# Designing a Minibinder Against a Bacterial DUF2442 Domain-Containing Protein

The target is a DUF2442 domain-containing protein from bacteria.

Target sequence: MRILNVMPLENHTLAVTFEDQMTRYCSIAEYLHQEVFAALVDPVAFAKVRNGGYFVEWENGADLSADTLFIDSRETPDIKA

Starting minibinder sequence: SRVAVFRYDPEAGRFVVIAEAEEPEESPYPTVVYDENGNRVEIYRRTVEIDGETYDIYDVYVYDENGNLLRLQRLLPSTLRELQ

Here is the predicted structure of the unmutated complex.
């Protein structure tokens, strides 16, 4: 599925707008344990994300597919209980 | 029936096939194939619910020769139908 927009939020969360114009929220925290994603612990590095249409990509070459972001997403942002 | 493992190729502007396998069964055991570089590709099929809709999805793990995880990605079946 295609991504219309991606916006970095706090707590390693992406707000992703998909082609149906719905916005969903995906935490990438589980991926930070992998070597290619480890640099994204730094919020400055995390914020440098771009929309690739069928993926998002960071400056260090890390990427996540649109399907991954959709499958791992939720309708509302994570909110402290 | 067959499934394809894809990687997005930014130079080509499209997904490219890196491995093919027979369609995985829903099971605790993966379908295993090897890509052109000799990496071990493990494909799991499972069911998830997203927004009240049920999806079959594929989890794709790619390991190097030493067992290091190089890539984890997830694929929807609709993505496979679009890439013929």
């Amino acid at each position: 599925m295609r991504i219309l927009n991606v916006m970095p939020l706090e707590n390693h969360t992406l707000a992703v707008t998909f082609e149906d114009q719905m916005t969903r929220y995906c935490s990438i925290a589980e991926y930070l344990h992998q070597e290619v994603f480890a640099a994204l612990v730094d919020p400055v590095a995390f914020a440098k994300v771009r929309n690739g249409g069928y993926f998002v990509e960071w400056e260090n070459g890390a990427d996540l597919s649109a399907d991954t972001l959709f499958i791992d997403s939720r309708e509302t942002p994570d909110i402290k209980a | 029936s067959r499934v394809a493992v894809f990687r997005y190729d930014p130079e080509a502007g499209r997904f490219v096939v890196i491995a093919e396998a027979e369609e995985p069964e829903e099971s605790p055991y993966p379908t295993v194939v090897y890509d052109e570089n000799g990496n071990r590709v493990e494909i799991y099929r499972r069911t998830v619910e997203i927004d009240g809709e049920t999806y079959d999805i594929y989890d794709v793990y790619v390991y190097d020769e030493n067992g290091n995880l190089l890539r984890l990605q997830r694929l929807l079946p609709s993505t496979l139908r679009e890439l013929q």

Every structure and every outcome below was computed by a structure prediction model, and none has been tested at the bench.

## Leu76Arg

The starting design was the first current lead. Its Leu76, in a loop, packed on the target's Asp67 and Ile71, while its backbone hydrogen-bonded to Asp67. The first candidate put arginine there.

Provided Leu76Arg was present, the binder's hold on the target was predicted to stay about the same, so the lead did not change. Arg76 kept the backbone hydrogen bond and added a salt bridge to Asp67, but lost the contact with Ile71. The gain in charge pairing probably offset the lost hydrophobic contact.

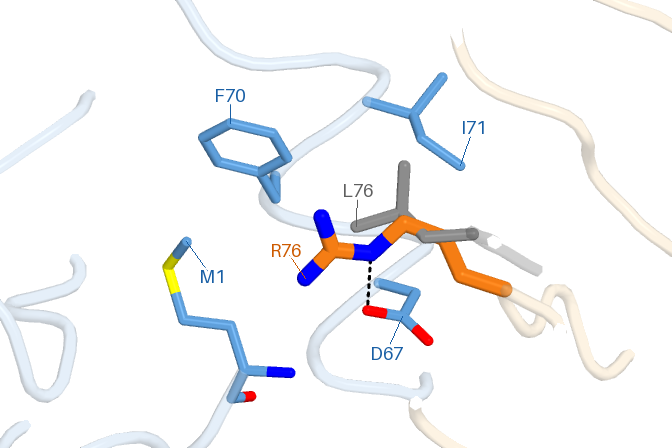
Close-up of Leu76Arg, with the old side chain in gray, the new one in orange and target residues Met1, Asp67, Phe70 and Ile71 in blue. In every panel, a dashed line is a polar contact in that particular model; the text goes by what most predictions agree on, which may be fewer bonds.

## Leu76Tyr

The next candidate returned to Leu76 and its contacts with the target's Asp67 and Ile71, this time with tyrosine as the replacement.

Annotation for the binder: Leu76Tyr was predicted to make it bind the target much worse. The current lead stayed the starting design. The model could not place Tyr76 with confidence, so no contacts can be read from it. A rigid aromatic ring may simply suit this spot poorly, where flexible arginine was tolerated.

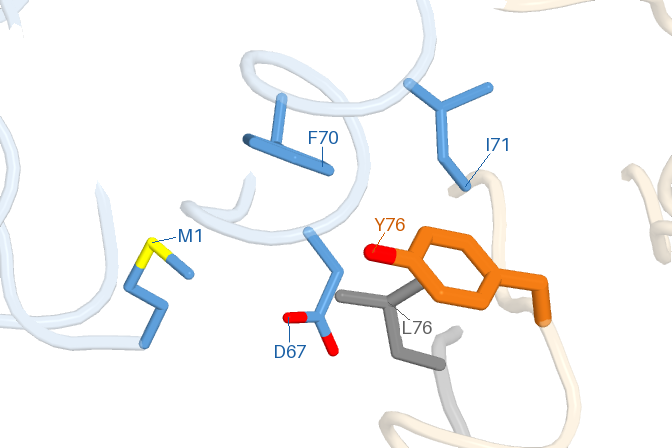
Close-up of Leu76Tyr, with target residues Met1, Asp67, Phe70 and Ile71.

## Tyr8Ile and Asp51Gln

This candidate carried two replacements. Tyr8, on the first strand, packed on the target's Phe55. Asp51, in a loop, formed a salt bridge with the target's Arg24 but also lay against Glu75, which has the same negative charge.

The computed outcome of Tyr8Ile with Asp51Gln was no real change in binding to the target, and neither replacement was carried forward. Ile8 packed on Phe55, Asp63 and Ser65, and the binder's Pro10 gained contact with Glu57. Gln51 packed on Met22 and Arg24 without the salt bridge. Losing that attraction while also removing the repulsion from Glu75 may have roughly balanced out, though the pair cannot be separated.

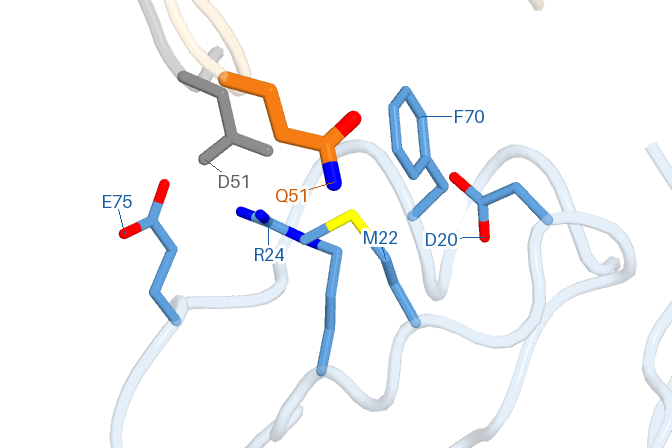
Close-up of Asp51Gln, with target residues Asp20, Met22, Arg24, Phe70 and Glu75.

## Ile57Arg

Ile57, on the fifth strand, packed on the target's Ile71. The replacement was arginine.

Per the model, Ile57Arg probably lowered affinity for the target, and the current lead was kept. The new side chain had no confident position. The likely reason is that a charged group is a poor substitute for a greasy one facing isoleucine.

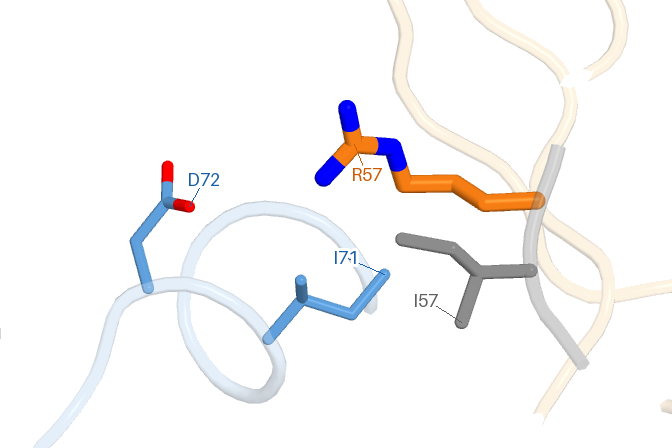
Close-up of Ile57Arg, with target residues Ile71 and Asp72.

## Arg74Leu

Arg74, on the sixth strand, was the busiest residue on the binder. It formed salt bridges with the target's Glu30 and Asp72, hydrogen-bonded to Tyr31, and packed on Ile71 and Asp72. Its backbone also hydrogen-bonded to Thr68. This candidate replaced it with leucine.

Provided Arg74Leu was present, the binder's hold on the target was predicted to loosen, and the replacement was dropped. Leu74 was not placed confidently. Leucine carries no charge, so it could not have answered the two acidic residues, which probably accounts for the loss.

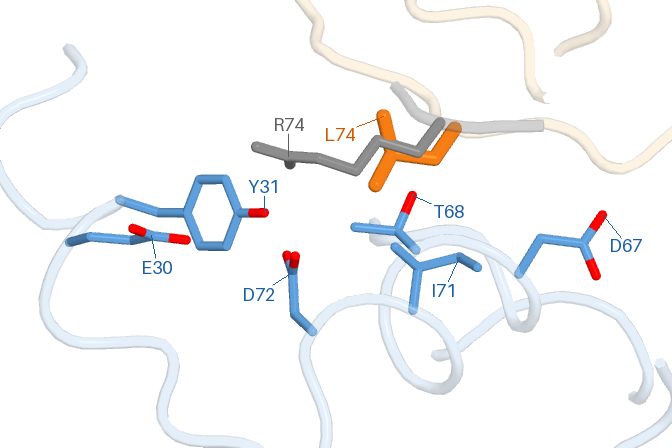
Close-up of Arg74Leu, with target residues Glu30, Tyr31, Asp67, Thr68, Ile71 and Asp72.

## Phe15Tyr

Phe15, on the second strand, packed on the target's Tyr54. The replacement, tyrosine, kept the ring and added a hydroxyl group.

Annotation for the binder: Phe15Tyr was predicted to make it bind the target better. It became part of the current lead. Tyr15 packed on both Tyr54 and Phe55, and its side chain hydrogen-bonded to the backbone of Gly52. Leu76 lost its contact with Ile71 in the same model. The added hydroxyl, giving a polar contact without giving up the aromatic one, is the probable source of the gain.

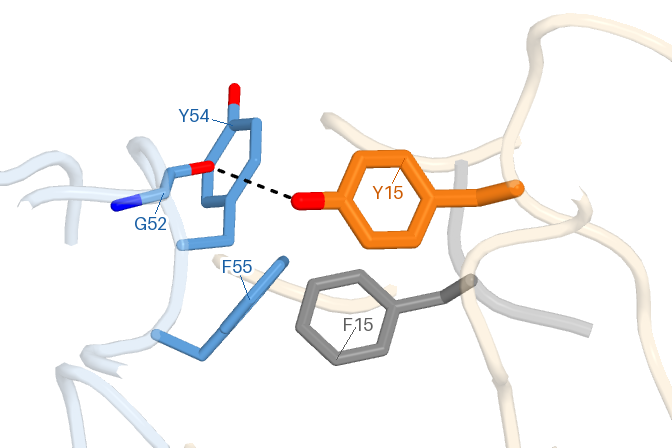
Close-up of Phe15Tyr, with target residues Gly52, Tyr54 and Phe55.

## Ile50Val

Ile50, on the fourth strand, packed on the target's Phe70 and Ile71. Valine, the replacement, is slightly smaller and equally hydrophobic.

The computed outcome of Ile50Val was a gain in binding to the target, so it joined Phe15Tyr in the current lead. Val50 touched the same two residues, and neighboring Val48 now packed on Ile71 as well. That extra hydrophobic contact may have helped, but the contacts at position 50 itself do not explain the gain.

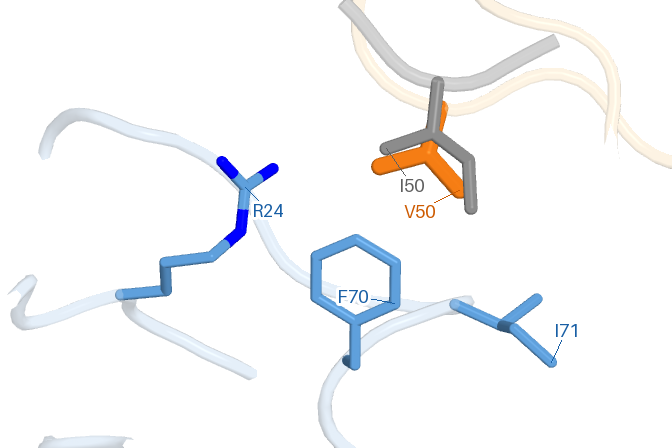
Close-up of Ile50Val, with target residues Arg24, Phe70 and Ile71.

## Leu69Gly and Leu76Ile

Both replacements were in loops. Leu69 packed on the target's Gln34. Leu76 packed on Asp67, with its backbone hydrogen-bonded to that same residue.

Per the model, Leu69Gly with Leu76Ile probably lowered affinity for the target by a large margin, and the lead was unchanged. Gly69 made no steady contact, and the binder's Leu72 no longer packed on Tyr31. Ile76 kept its backbone bond and packed on Asp67, Phe70 and Ile71. Glycine's missing side chain is one plausible cause, but the two changes were never separated.

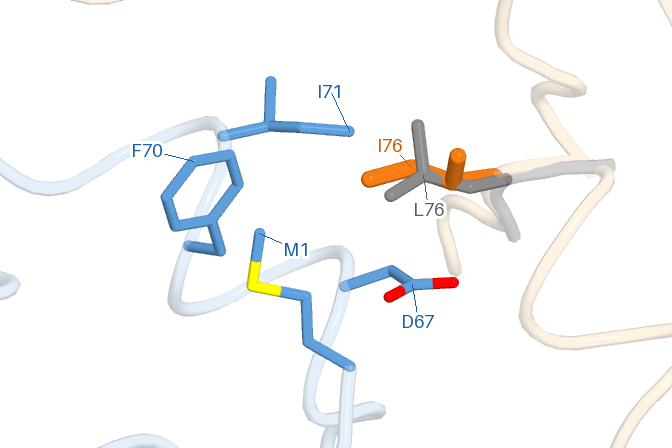
Close-up of Leu76Ile, with target residues Met1, Asp67, Phe70 and Ile71.

## Leu75Asp

Leu75, on the sixth strand, made only glancing contact with the target's Asp67. The replacement was aspartate.

Provided Leu75Asp was present, the binder's hold on the target was predicted to stay about the same, and leucine was retained. Asp75 sat near Asp67, a like charge. Elsewhere, Arg74 gained a salt bridge with Glu30, while Tyr15 lost a hydrogen bond to the backbone of Tyr54. These opposing effects may have canceled.

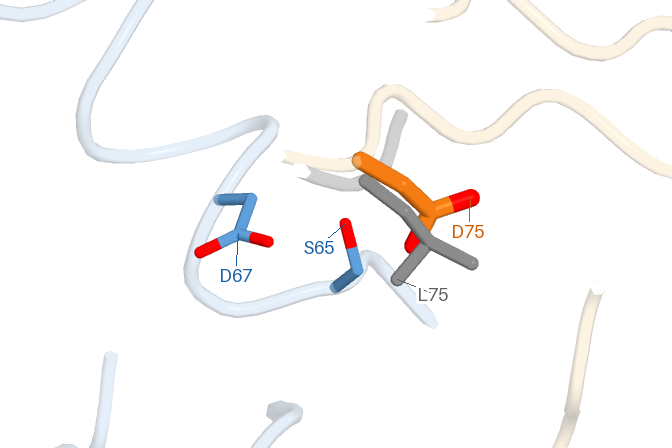
Close-up of Leu75Asp, with target residues Ser65 and Asp67.

## Tyr55Val and Leu76Asn

Tyr55, on the fifth strand, packed on the target's Phe70. Leu76 still packed on Asp67 and held it through a backbone hydrogen bond. This candidate changed both residues.

Annotation for the binder: Tyr55Val with Leu76Asn was predicted to make it bind the target much worse. Neither replacement was kept. The model was unsure where either new side chain lay. Valine has no aromatic ring to set against Phe70, which may have contributed, but the share owed to each change is unknown.

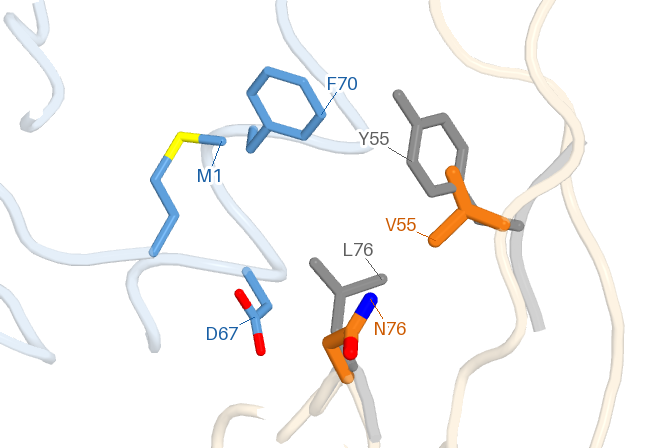
Close-up of Leu76Asn and Tyr55Val, with target residues Met1, Asp67 and Phe70.

## Gln73Arg and Leu76Lys

Gln73, on the sixth strand, lightly brushed the target's Ser65 and Thr68. Leu76 had the same Asp67 contacts as before. Both positions received positively charged residues.

The computed outcome of Gln73Arg with Leu76Lys was a large loss of binding to the target, and the lead stood. This was despite a new salt bridge from Arg73 to Asp63. Lys76 kept the contacts with Asp67, but Tyr15 lost a hydrogen bond to the backbone of Tyr54 and Val50 lost its packing on Ile71. Those losses may matter, though the contacts do not fully explain so large a drop.

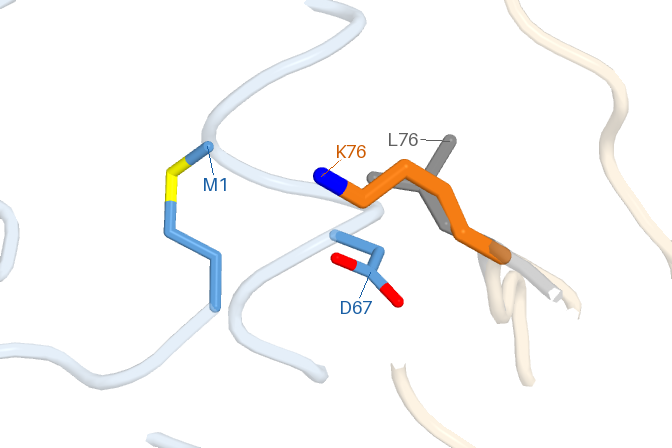
Close-up of Leu76Lys, with target residues Met1 and Asp67.

## Arg74Tyr and Glu82Gln

In the current lead, Arg74 formed a salt bridge with the target's Asp72, hydrogen-bonded to Tyr31 and packed on Thr68 and Ile71. Its backbone hydrogen-bonded to Ser65 and Thr68. Glu82, on the helix, hydrogen-bonded to Tyr54 and packed on it, though it lay near the like-charged Glu19. The replacements were tyrosine and glutamine.

Per the model, Arg74Tyr with Glu82Gln probably lowered affinity for the target by a large margin, so both were discarded. Tyr74 kept the backbone bonds and the packing but not the salt bridge. Gln82 only grazed Tyr54, and Leu72 lost Tyr31. The missing positive charge at position 74 is a likely contributor, in keeping with Arg74Leu, but the pair leaves the blame shared.

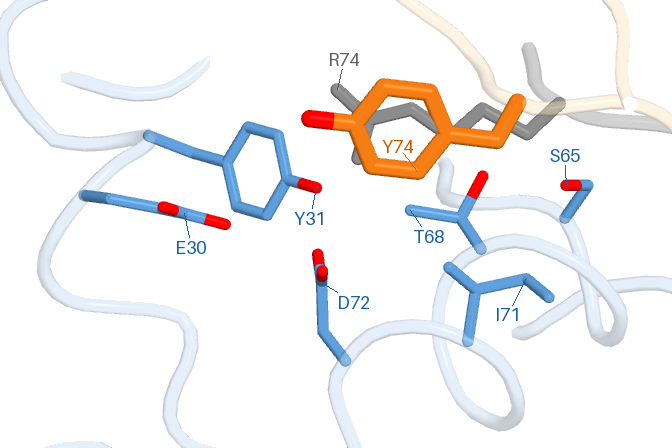
Close-up of Arg74Tyr, with target residues Glu30, Tyr31, Ser65, Thr68, Ile71 and Asp72.

## Gln73Asn and Leu75Phe

These two replacements sat close together on the sixth strand. Gln73 made slight contact with the target's Ser65 and Thr68, and Leu75 did little more than touch Asp67.

Provided Gln73Asn and Leu75Phe were present, the binder's hold on the target was predicted to tighten, and both entered the current lead. Asn73 hydrogen-bonded to Asp63 and to the backbone of Ser65, and Phe75 packed on Ser65. Tyr8 also gained a hydrogen bond to Arg50 and packing on Glu57. Two weak contacts had probably become firmer ones, but the gain belongs to the pair.

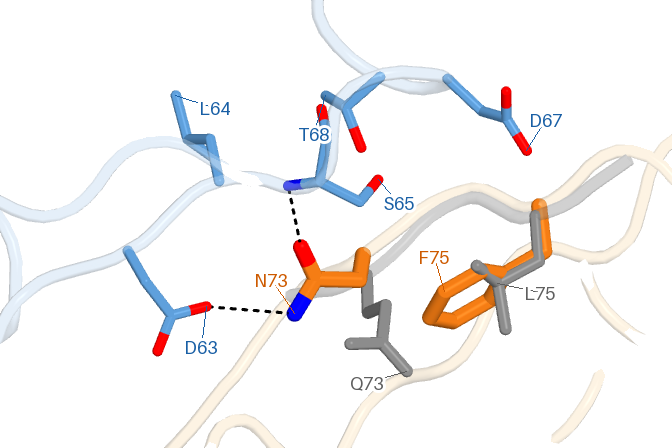
Close-up of Gln73Asn and Leu75Phe, with target residues Asp63, Leu64, Ser65, Asp67 and Thr68.

## Glu82Val

In this comparison, Glu82 made only faint contact with the target's Tyr54. Valine replaced it.

Annotation for the binder: Glu82Val was predicted to make it bind the target worse, and glutamate stayed. Val82 touched Tyr54 just as faintly, so the contacts do not explain the result.

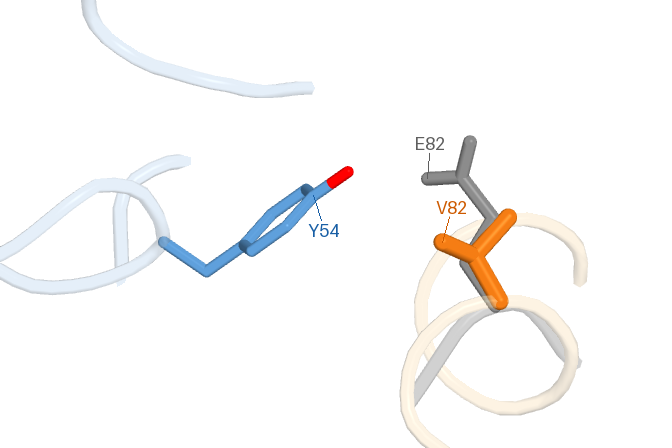
Close-up of Glu82Val, with target residue Tyr54.

## Tyr8Ser and Glu53Arg

Tyr8 now hydrogen-bonded to the target's Arg50 and Glu57 and packed on Phe55 and Glu57. Glu53, on the fifth strand, had no steady contact with the target. The replacements were serine and arginine.

The computed outcome of Tyr8Ser with Glu53Arg was a gain in binding to the target, and both were carried forward. Ser8 packed on Phe55 and Glu57 and hydrogen-bonded to Glu57 and Asp63, with its backbone also bonding to Asp63. Arg53 still made no steady contact. A small polar residue seems to suit these acidic neighbors, though a contribution from Arg53 cannot be excluded.

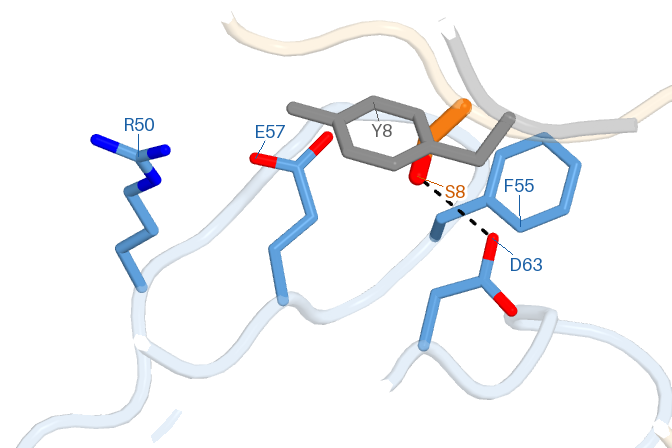
Close-up of Tyr8Ser, with target residues Arg50, Phe55, Glu57 and Asp63.

## Glu82Trp

Glu82 hydrogen-bonded to the target's Tyr54 while lying near Glu19. The replacement was tryptophan, large and aromatic.

Per the model, Glu82Trp probably lowered affinity for the target by a large margin, so glutamate remained. Trp82 packed on Tyr54, and Arg74 gained a salt bridge with Glu30. However, Ser8 lost its packing on Glu57 and its backbone bond to Asp63, and Tyr15 lost its bond to the backbone of Gly52. The bulky side chain may have disturbed contacts elsewhere.

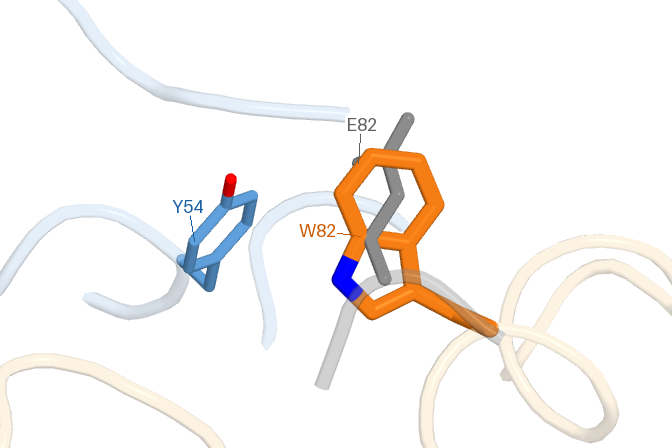
Close-up of Glu82Trp, with target residue Tyr54.

## The Final Design

The best design overall was the lead formed by Tyr8Ser and Glu53Arg, which also carried Phe15Tyr, Ile50Val, Gln73Asn and Leu75Phe. It was predicted to bind far better than the starting design.

Final minibinder sequence: SRVAVFRSDPEAGRYVVIAEAEEPEESPYPTVVYDENGNRVEIYRRTVEVDGRTYDIYDVYVYDENGNLLRLNRFLPSTLRELQ

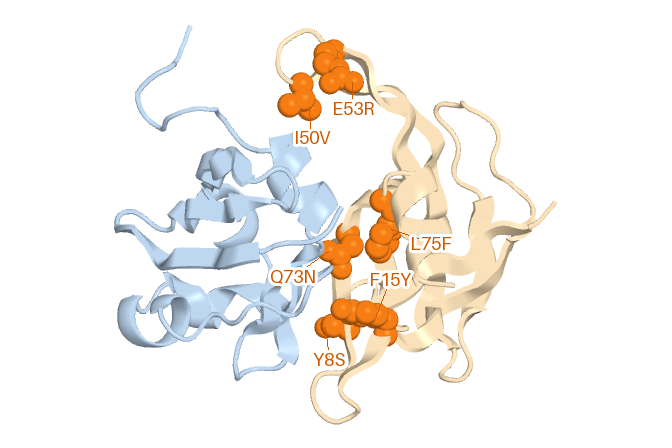
The whole final complex, with the target in pale blue, the binder in pale orange and the side chains that differ from the start shown as orange spheres.

## What This Target Wants from a Binder

The predictions favor a hydrophobic patch facing the target's Phe70 and Ile71. Binder positions 48, 50, 55 and 57 carry it. Valine did well at 50, arginine did poorly at 57, and the aromatic residue at 55 is best kept, although its only replacement was tested alongside another.

Position 15 favors tyrosine, which combines aromatic packing on Tyr54 and Phe55 with a hydrogen bond to the target's backbone. Position 74 favors arginine, facing acidic Asp72 and sometimes Glu30; both uncharged replacements scored worse, one of them in a pair.

Near Asp63 and Ser65, small polar side chains at 8 and 73 appear favorable, with an aromatic one at 75, though these gains came from paired changes. Position 76 is best left as leucine: arginine was merely tolerated, tyrosine was strongly disfavored, and isoleucine, asparagine and lysine appeared only in losing pairs. Position 82 favors glutamate over valine or tryptophan, for reasons the contacts leave unclear. Leucine at 69 and aspartate at 51 are sensible defaults, but neither was tested alone.

The predictions advise against placing charge on the hydrophobic patch, removing the positive charge at 74, or adding bulk at 82.